The target is thioredoxin domain-containing protein 17 from Cyclophyllidea, possibly a single domain of it.

Target sequence: MPAKQIYVRSHKEIEEKLEEIFASNGGQKVILLLEGSTDMTGESWNKACQEVETLLEPLLNSASEKTVFLMAEVGNEEAWRDEANFFKKHAIYKLTAIPTLFSFTGPESVAKRLDGPACLDKDALTEFFK

Starting minibinder sequence: NLEEVYVVREEIFKLKEAKLERKGNKVIIKYINLKGEEEEIEGEIVNYEVEDYPFEEEFIVYFKDNKVFLIVEYEGEIYMNRLRRERRERR

Structure prediction before any mutation:
């Protein structure tokens, strides 16, 4: 019964996957997480991104198989500090914080989003997955 | 029916002055971090399916702090990659 989980490596892969899912017309609920990259020093440059992963685990495990969860990384801390970051500039994402969750109703249509600290609110997350 | 697969990220990190000790189902790695300090990490070896592995060498997959890692010894050096989990329909 758990959600499908797909790691996408670039914004182009996100777009291709969204088009594939919605072209299938299978009635799938599509959720995208954009978060920061991690490093190997044992420290996450963005602690909220690590916390959200823990909070999401039970929700993804209990979600319907018709739920597709996409996860992508927007870059390391230096890439995120760059105001030219693709995800900050892109008309659909317009990121101001990470982590950010999106719910899609079409390949270019966002129905809901949760930005930054809102992603750590368990009640908001539960409502988001409904 | 869904399969669970762990995917190798493009970034893989070479550990400085690393030493790996394996005791049964445990892995202990000591290395020098970016601040020049000695660090030690410990994890439990797991048998997860890994995709997009770029090396031909034997590797270890281990679990620590709710994260899954790949460790590869290649040409006398130890490399580490944090894996991402996928749950998808079987091919």

All structures and binding outcomes here are computed predictions rather than measurements.

Round 1 tests R82H in the binder's seventh strand, where the arginine forms a salt bridge with the target's E53. The variant outperforms the starting design in silico and becomes the baseline. H82 gives up that bridge but hydrogen-bonds to target T38 and rests against T38 and G42, while binder K67 gains a hydrogen bond to the G42 backbone. A closer fit to this target loop may outweigh the lost charge pair.

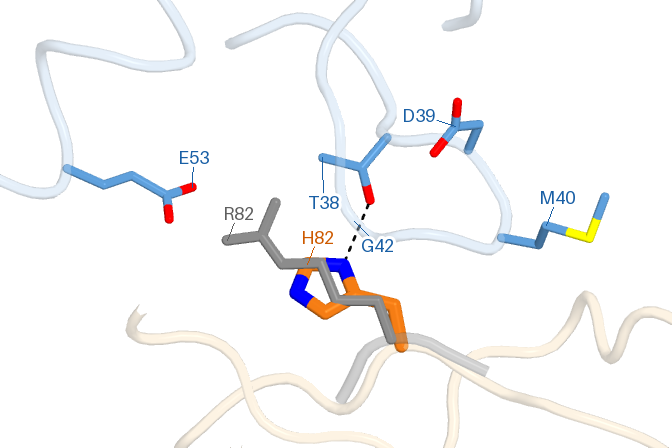
R82H near target T38, M40, G42 and E53, with the old side chain gray, the new one orange and the target's residues blue. The close-ups each come from a single predicted structure, whose polar contacts are dashed; the description keeps to bonds found in a majority of the models.

Round 2 brings I41K to a binder strand position with no steady target contact. By the model, binding is about as likely as before, and the baseline stands. The lysine only grazes target T41, probably too lightly to matter, and the ranking holds even though binder D52 and M80 lose contacts.

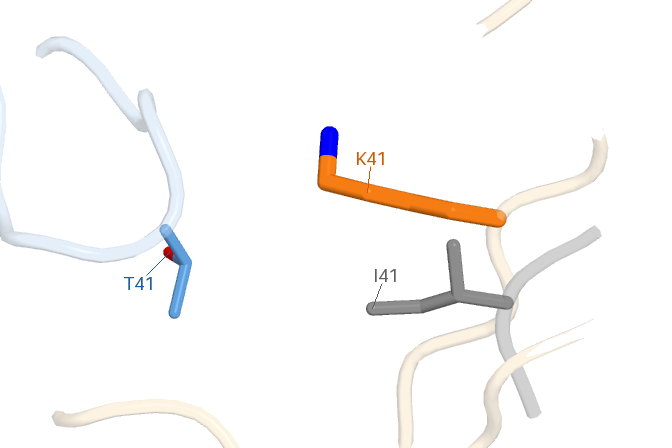
I41K beside target T41.

In round 3, N66H alters a binder loop residue that has no lasting hold on the target. The variant performs on a par with the baseline in silico and is set aside. The histidine finds no partner either, and small contact shifts elsewhere bring no net benefit.

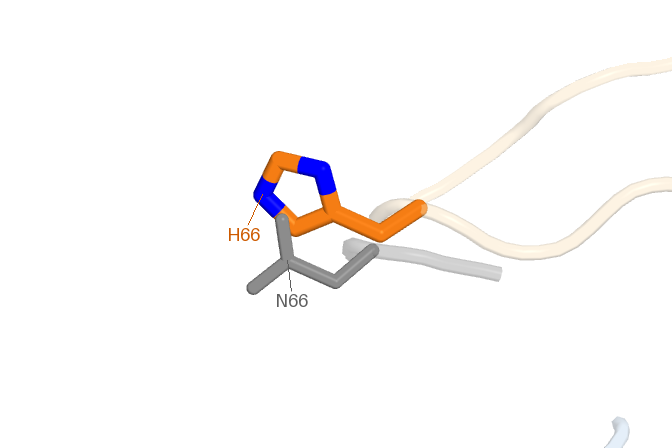
N66H, with no target residue close enough to be drawn.

Round 4 introduces E10P in a binder loop, where the glutamate lies against the target's R9. This design is more likely to bind, by the model, and is the new baseline. Proline keeps the same contact, so the contacts alone do not explain the gain. Its ring restricts the backbone and may hold the loop in a shape that suits the target.

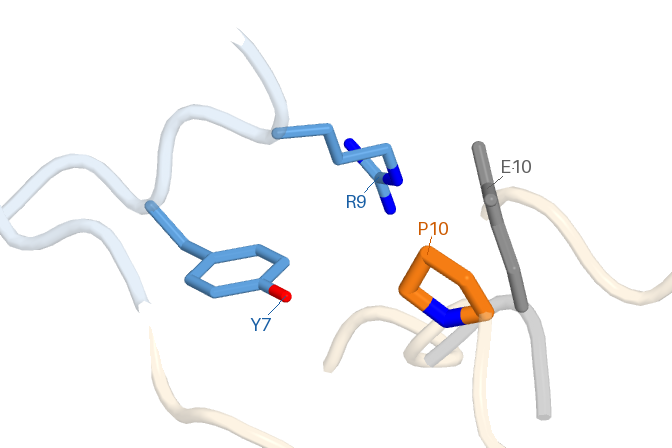
E10P with target Y7 and R9.

Round 5 tries N66H again, now alongside P10, with the asparagine still making no steady target contact. This time the mutation underperforms in silico and is dropped. H66 also stays clear of the target, leaving the decline unexplained by contacts.

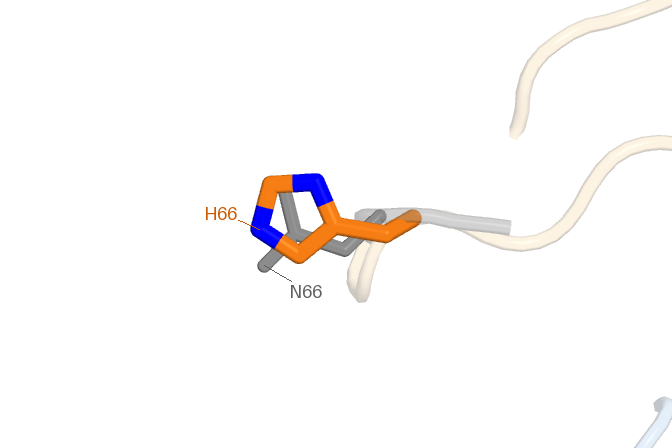
N66H on the updated baseline, with no target residue near enough to show.

The mutation in round 6 is R85E, in the binder's eighth strand, where the arginine pairs with E57 on a target helix. The model finds the variant far less likely to bind, and the baseline is retained. E85 has no steady contact. Reversing the charge removes the salt bridge and presumably adds repulsion from the acidic helix.

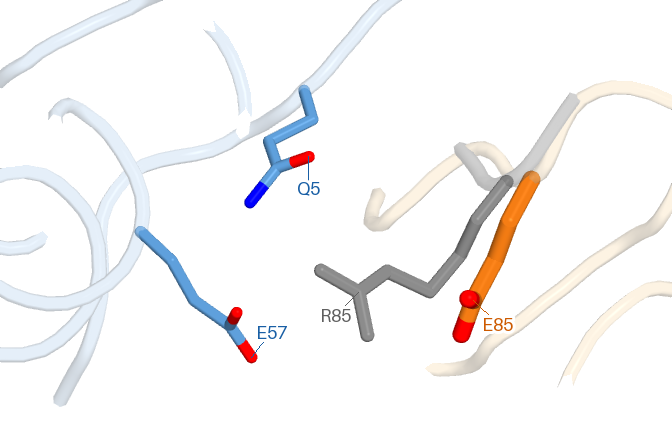
R85E with target Q5 and E57.

Round 7 makes Y31I in the binder's third strand, replacing a ring that presses on target M40. It underperforms in silico and is not kept. Isoleucine still touches M40, but binder L15 no longer does. Methionine sulfur often sits well against aromatic rings, and the smaller, branched side chain may enclose it less fully.

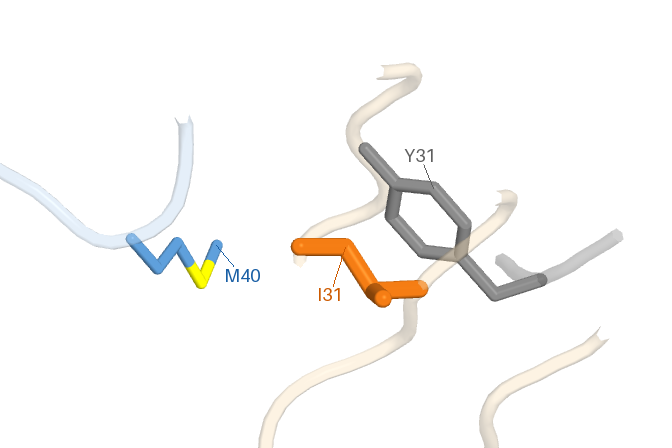
Y31I against target M40.

Round 8 tests R87T. This binder arginine lies along target P2 and Q5, pairs its backbone with that of Q5, and hydrogen-bonds to target N61. In silico the variant underperforms by a wide margin and is discarded. Threonine preserves hydrogen bonding to the Q5 backbone but loses the packing and the link to N61, and the binder's R85 bridge to target E57 goes too. The side chain is probably too short for this site.

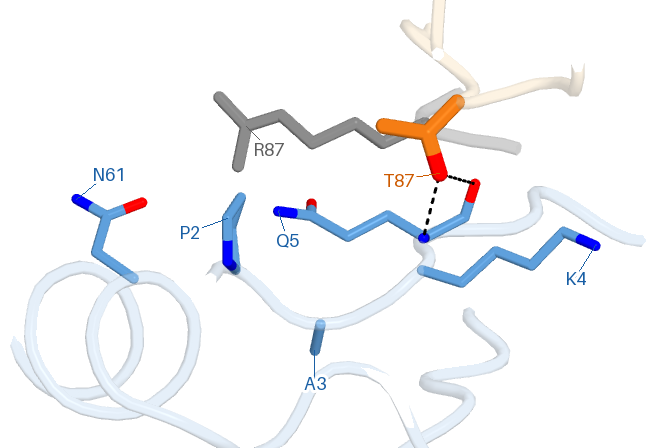
R87T among target P2, A3, K4, Q5 and N61.

Round 9 combines F13N and R85Q. Binder F13 covers target D39 and M40, while R85 supplies the bridge to target E57. The pair is much less likely to bind, by the model, so neither is adopted. N13 touches only M40, and Q85 has no steady partner. Reduced packing and the missing charge could both contribute, but their shares cannot be separated.

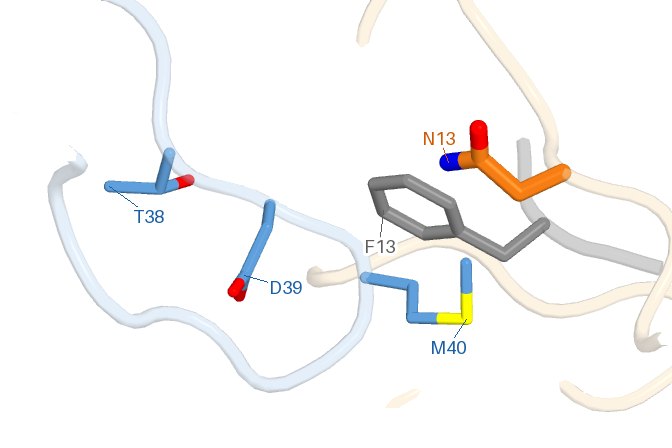
F13N with target T38, D39 and M40.

In round 10, F13L alone replaces the binder ring that spans target D39 and M40. The design falls far short of the baseline in silico and goes no further. Leucine keeps M40 but loses D39, as asparagine did, and binder V8 loses its backbone hydrogen bond to target R9. Hydrophobicity alone seems insufficient here, where the broad aromatic face probably matters.

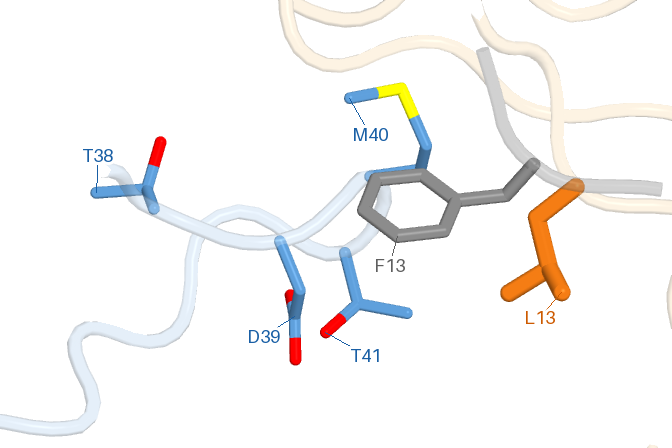
F13L with target T38, D39, M40 and T41.

Round 11 applies R87A, removing the binder side chain that reaches target P2, Q5 and N61. By the model, binding becomes far less likely, and the arginine stays. Alanine retains only the backbone pairing with Q5, and binder L2, L15 and R85 also lose contacts. Backbone pairing apparently cannot make up for the missing side chain.

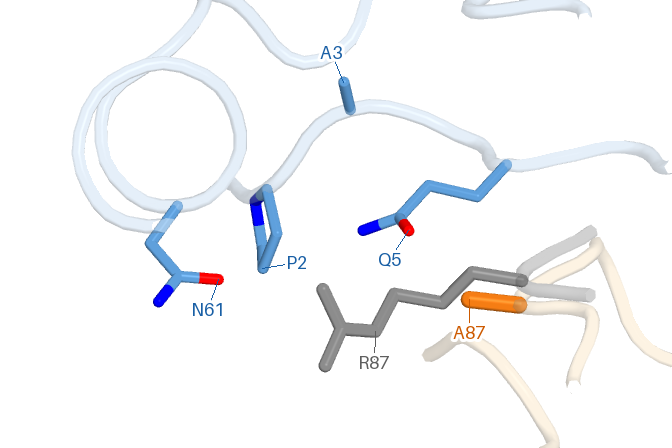
R87A with target P2, A3, Q5 and N61.

Round 12 changes the binder's own R9, which packs against target Y7 and E73, hydrogen-bonds to T38 and forms a salt bridge with E73. The mutation, R9Q, underperforms in silico and is left behind. Glutamine packs against Y7 and hydrogen-bonds to it, but loses T38 and E73. A neutral amide is likely a poor substitute for a positive charge beside that glutamate.

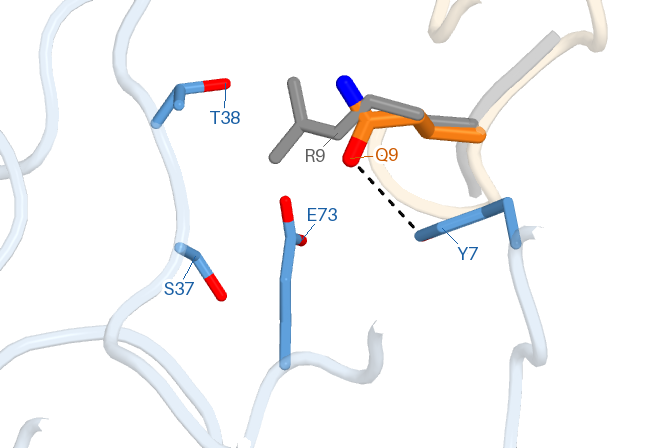
R9Q with target Y7, S37, T38 and E73.

Round 13 pairs K67Q with R84S. Binder K67 touches target G42 and bridges to E43, while R84 lies on target Y7 and M71 and forms salt bridges with E35, E53 and E73. The variant is far less likely to bind, by the model, and the baseline holds. No reliable binding arrangement emerges, so new contacts cannot be read. Removing positive charge from this acidic surface is a plausible cause, though neither mutation can be blamed alone.

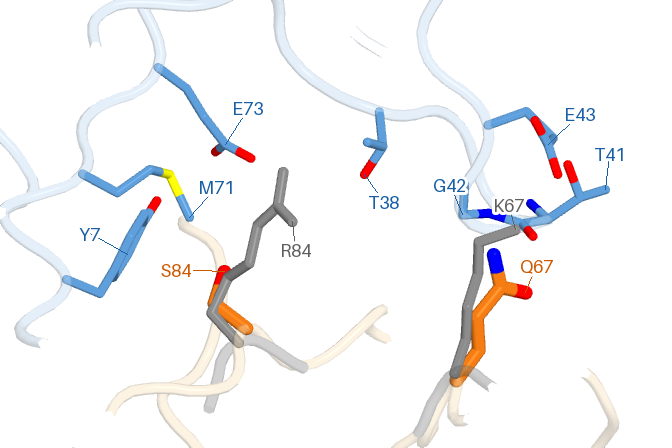
R84S and K67Q, laid onto the earlier design's pose, with target Y7, T38, G42, E43, M71 and E73.

With R87K, round 14 puts another long, positive side chain in place of the binder arginine that contacts target P2, Q5 and N61. It underperforms in silico, though less severely than threonine or alanine, and is not retained. Lysine keeps the packing and backbone pairing with Q5 and bridges to target E57, but misses P2 and N61. Length and charge seem to recover only part of what arginine's flat, hydrogen-bonding tip provides.

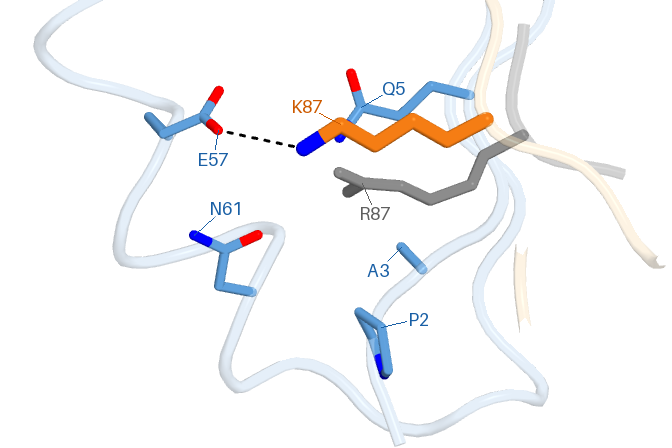
R87K with target P2, A3, Q5, E57 and N61.

Round 15 tries R87S at the same binder position, again starting from the arginine's contacts with target P2, Q5 and N61. The model rates it much less likely to bind, leaving the baseline unchanged. Serine touches target K4 and Q5 and bonds to the Q5 backbone, while binder L2, L15 and E86 lose packing. Like every replacement tried here, it misses P2 and N61, which suggests that this reach matters.

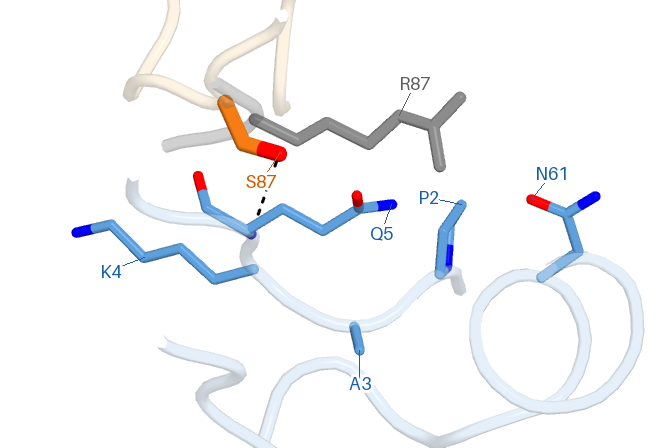
R87S with target P2, A3, K4, Q5 and N61.

Round 16 makes E89R, where the binder's glutamate rests against target K4 in a salt bridge. The variant underperforms in silico, so E89 remains. The arginine places a positive charge near K4, probably turning attraction into repulsion, and binder D52 loses its bridge to target R9.

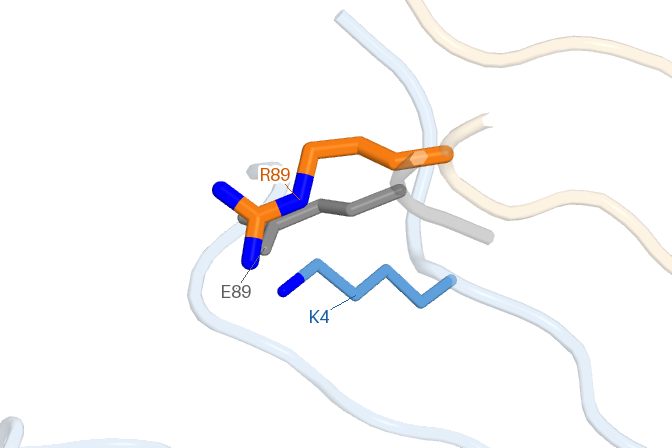
E89R beside target K4.

Round 17 joins F63E with H82R. Binder F63 has no steady target contact, while H82 hydrogen-bonds to target T38 and lies against T38 and G42. Together the mutations outperform the baseline in silico, and both are carried forward. E63 makes no steady contact either. The restored arginine now packs against T38 and G42 and hydrogen-bonds to the G42 backbone, whereas in the starting design it paired with E53. Contact with this loop accompanies both gains involving position 82, but neither mutation here can take sole credit.

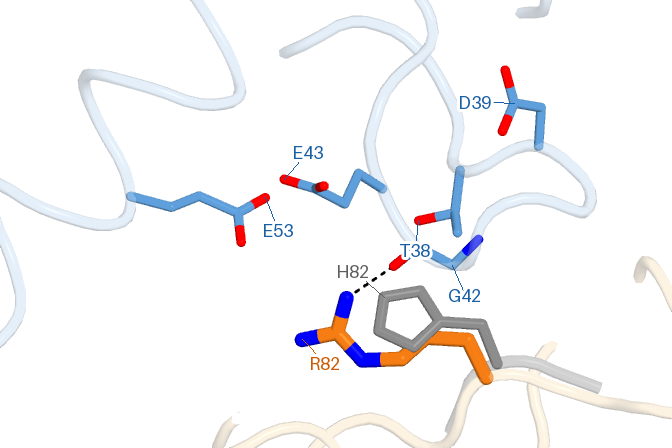
H82R with target T38, D39, G42, E43 and E53.

Round 18 combines E11Y and E86L. Binder E11 sits near the like charge of target E73, and E86 packs against target I6 and Y7 while hydrogen-bonding to the Y7 backbone. By the model, the result is far less likely to bind, and both mutations are dropped. Y11 settles against target S37 and G75, while L86 merely brushes Q5 and M71. Losing the hold on the target strand may outweigh any relief of repulsion, although the two effects are not isolated.

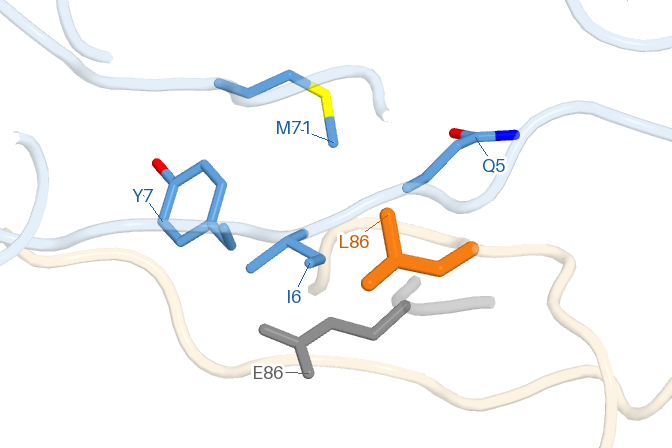
E86L with target Q5, I6, Y7 and M71.

Round 19 tests V8E, at a binder loop residue whose backbone hydrogen-bonds to target R9. It performs about the same in silico, and the baseline is kept. Contacts shift elsewhere, but E8 preserves that bond, as expected for an interaction made by the main chain.

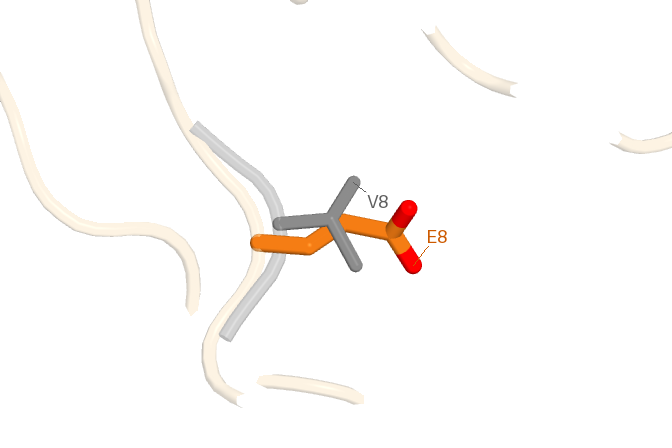
V8E, with no target residue close enough to be drawn.

The best design is the baseline from round 17, which by the model is far more likely to bind than the start. Because position 82 returns to arginine, it differs only by E10P and F63E.

Final sequence: NLEEVYVVRPEIFKLKEAKLERKGNKVIIKYINLKGEEEEIEGEIVNYEVEDYPFEEEFIVYEKDNKVFLIVEYEGEIYMNRLRRERRERR

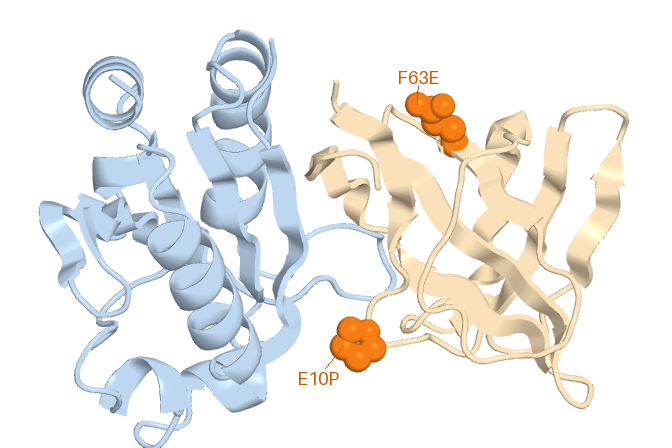
The final complex, with the target pale blue, the binder pale orange and the side chains that differ from the start as orange spheres.

The predictions favor a binder that lays its eighth strand along the target's Q5 to Y7 segment and matches the surrounding charges. Binder R87 pairs with the Q5 backbone and reaches P2 and N61, R85 meets E57, and E89 meets K4. Binder R9 and R84 face the acidic patch around target E73, and E86 holds I6 and Y7, although the evidence for R84 and E86 comes only from paired mutations.

At the target's T38 to G42 loop, the model prefers the binder's aromatic F13 and Y31 against M40, with histidine or arginine at position 82 lying on T38 and G42. Proline is favored at binder position 10, beside target Y7 and R9. E63 belongs to the best design but has no demonstrated role of its own.

The changes to avoid, on these predictions, are shortening R87, reversing the charge at 85 or 89, neutralizing binder R9, and trading the rings around target M40 for smaller side chains. Single mutations at binder positions 8, 41 and 66, whose side chains have little or no contact with the target, bring no predicted gain.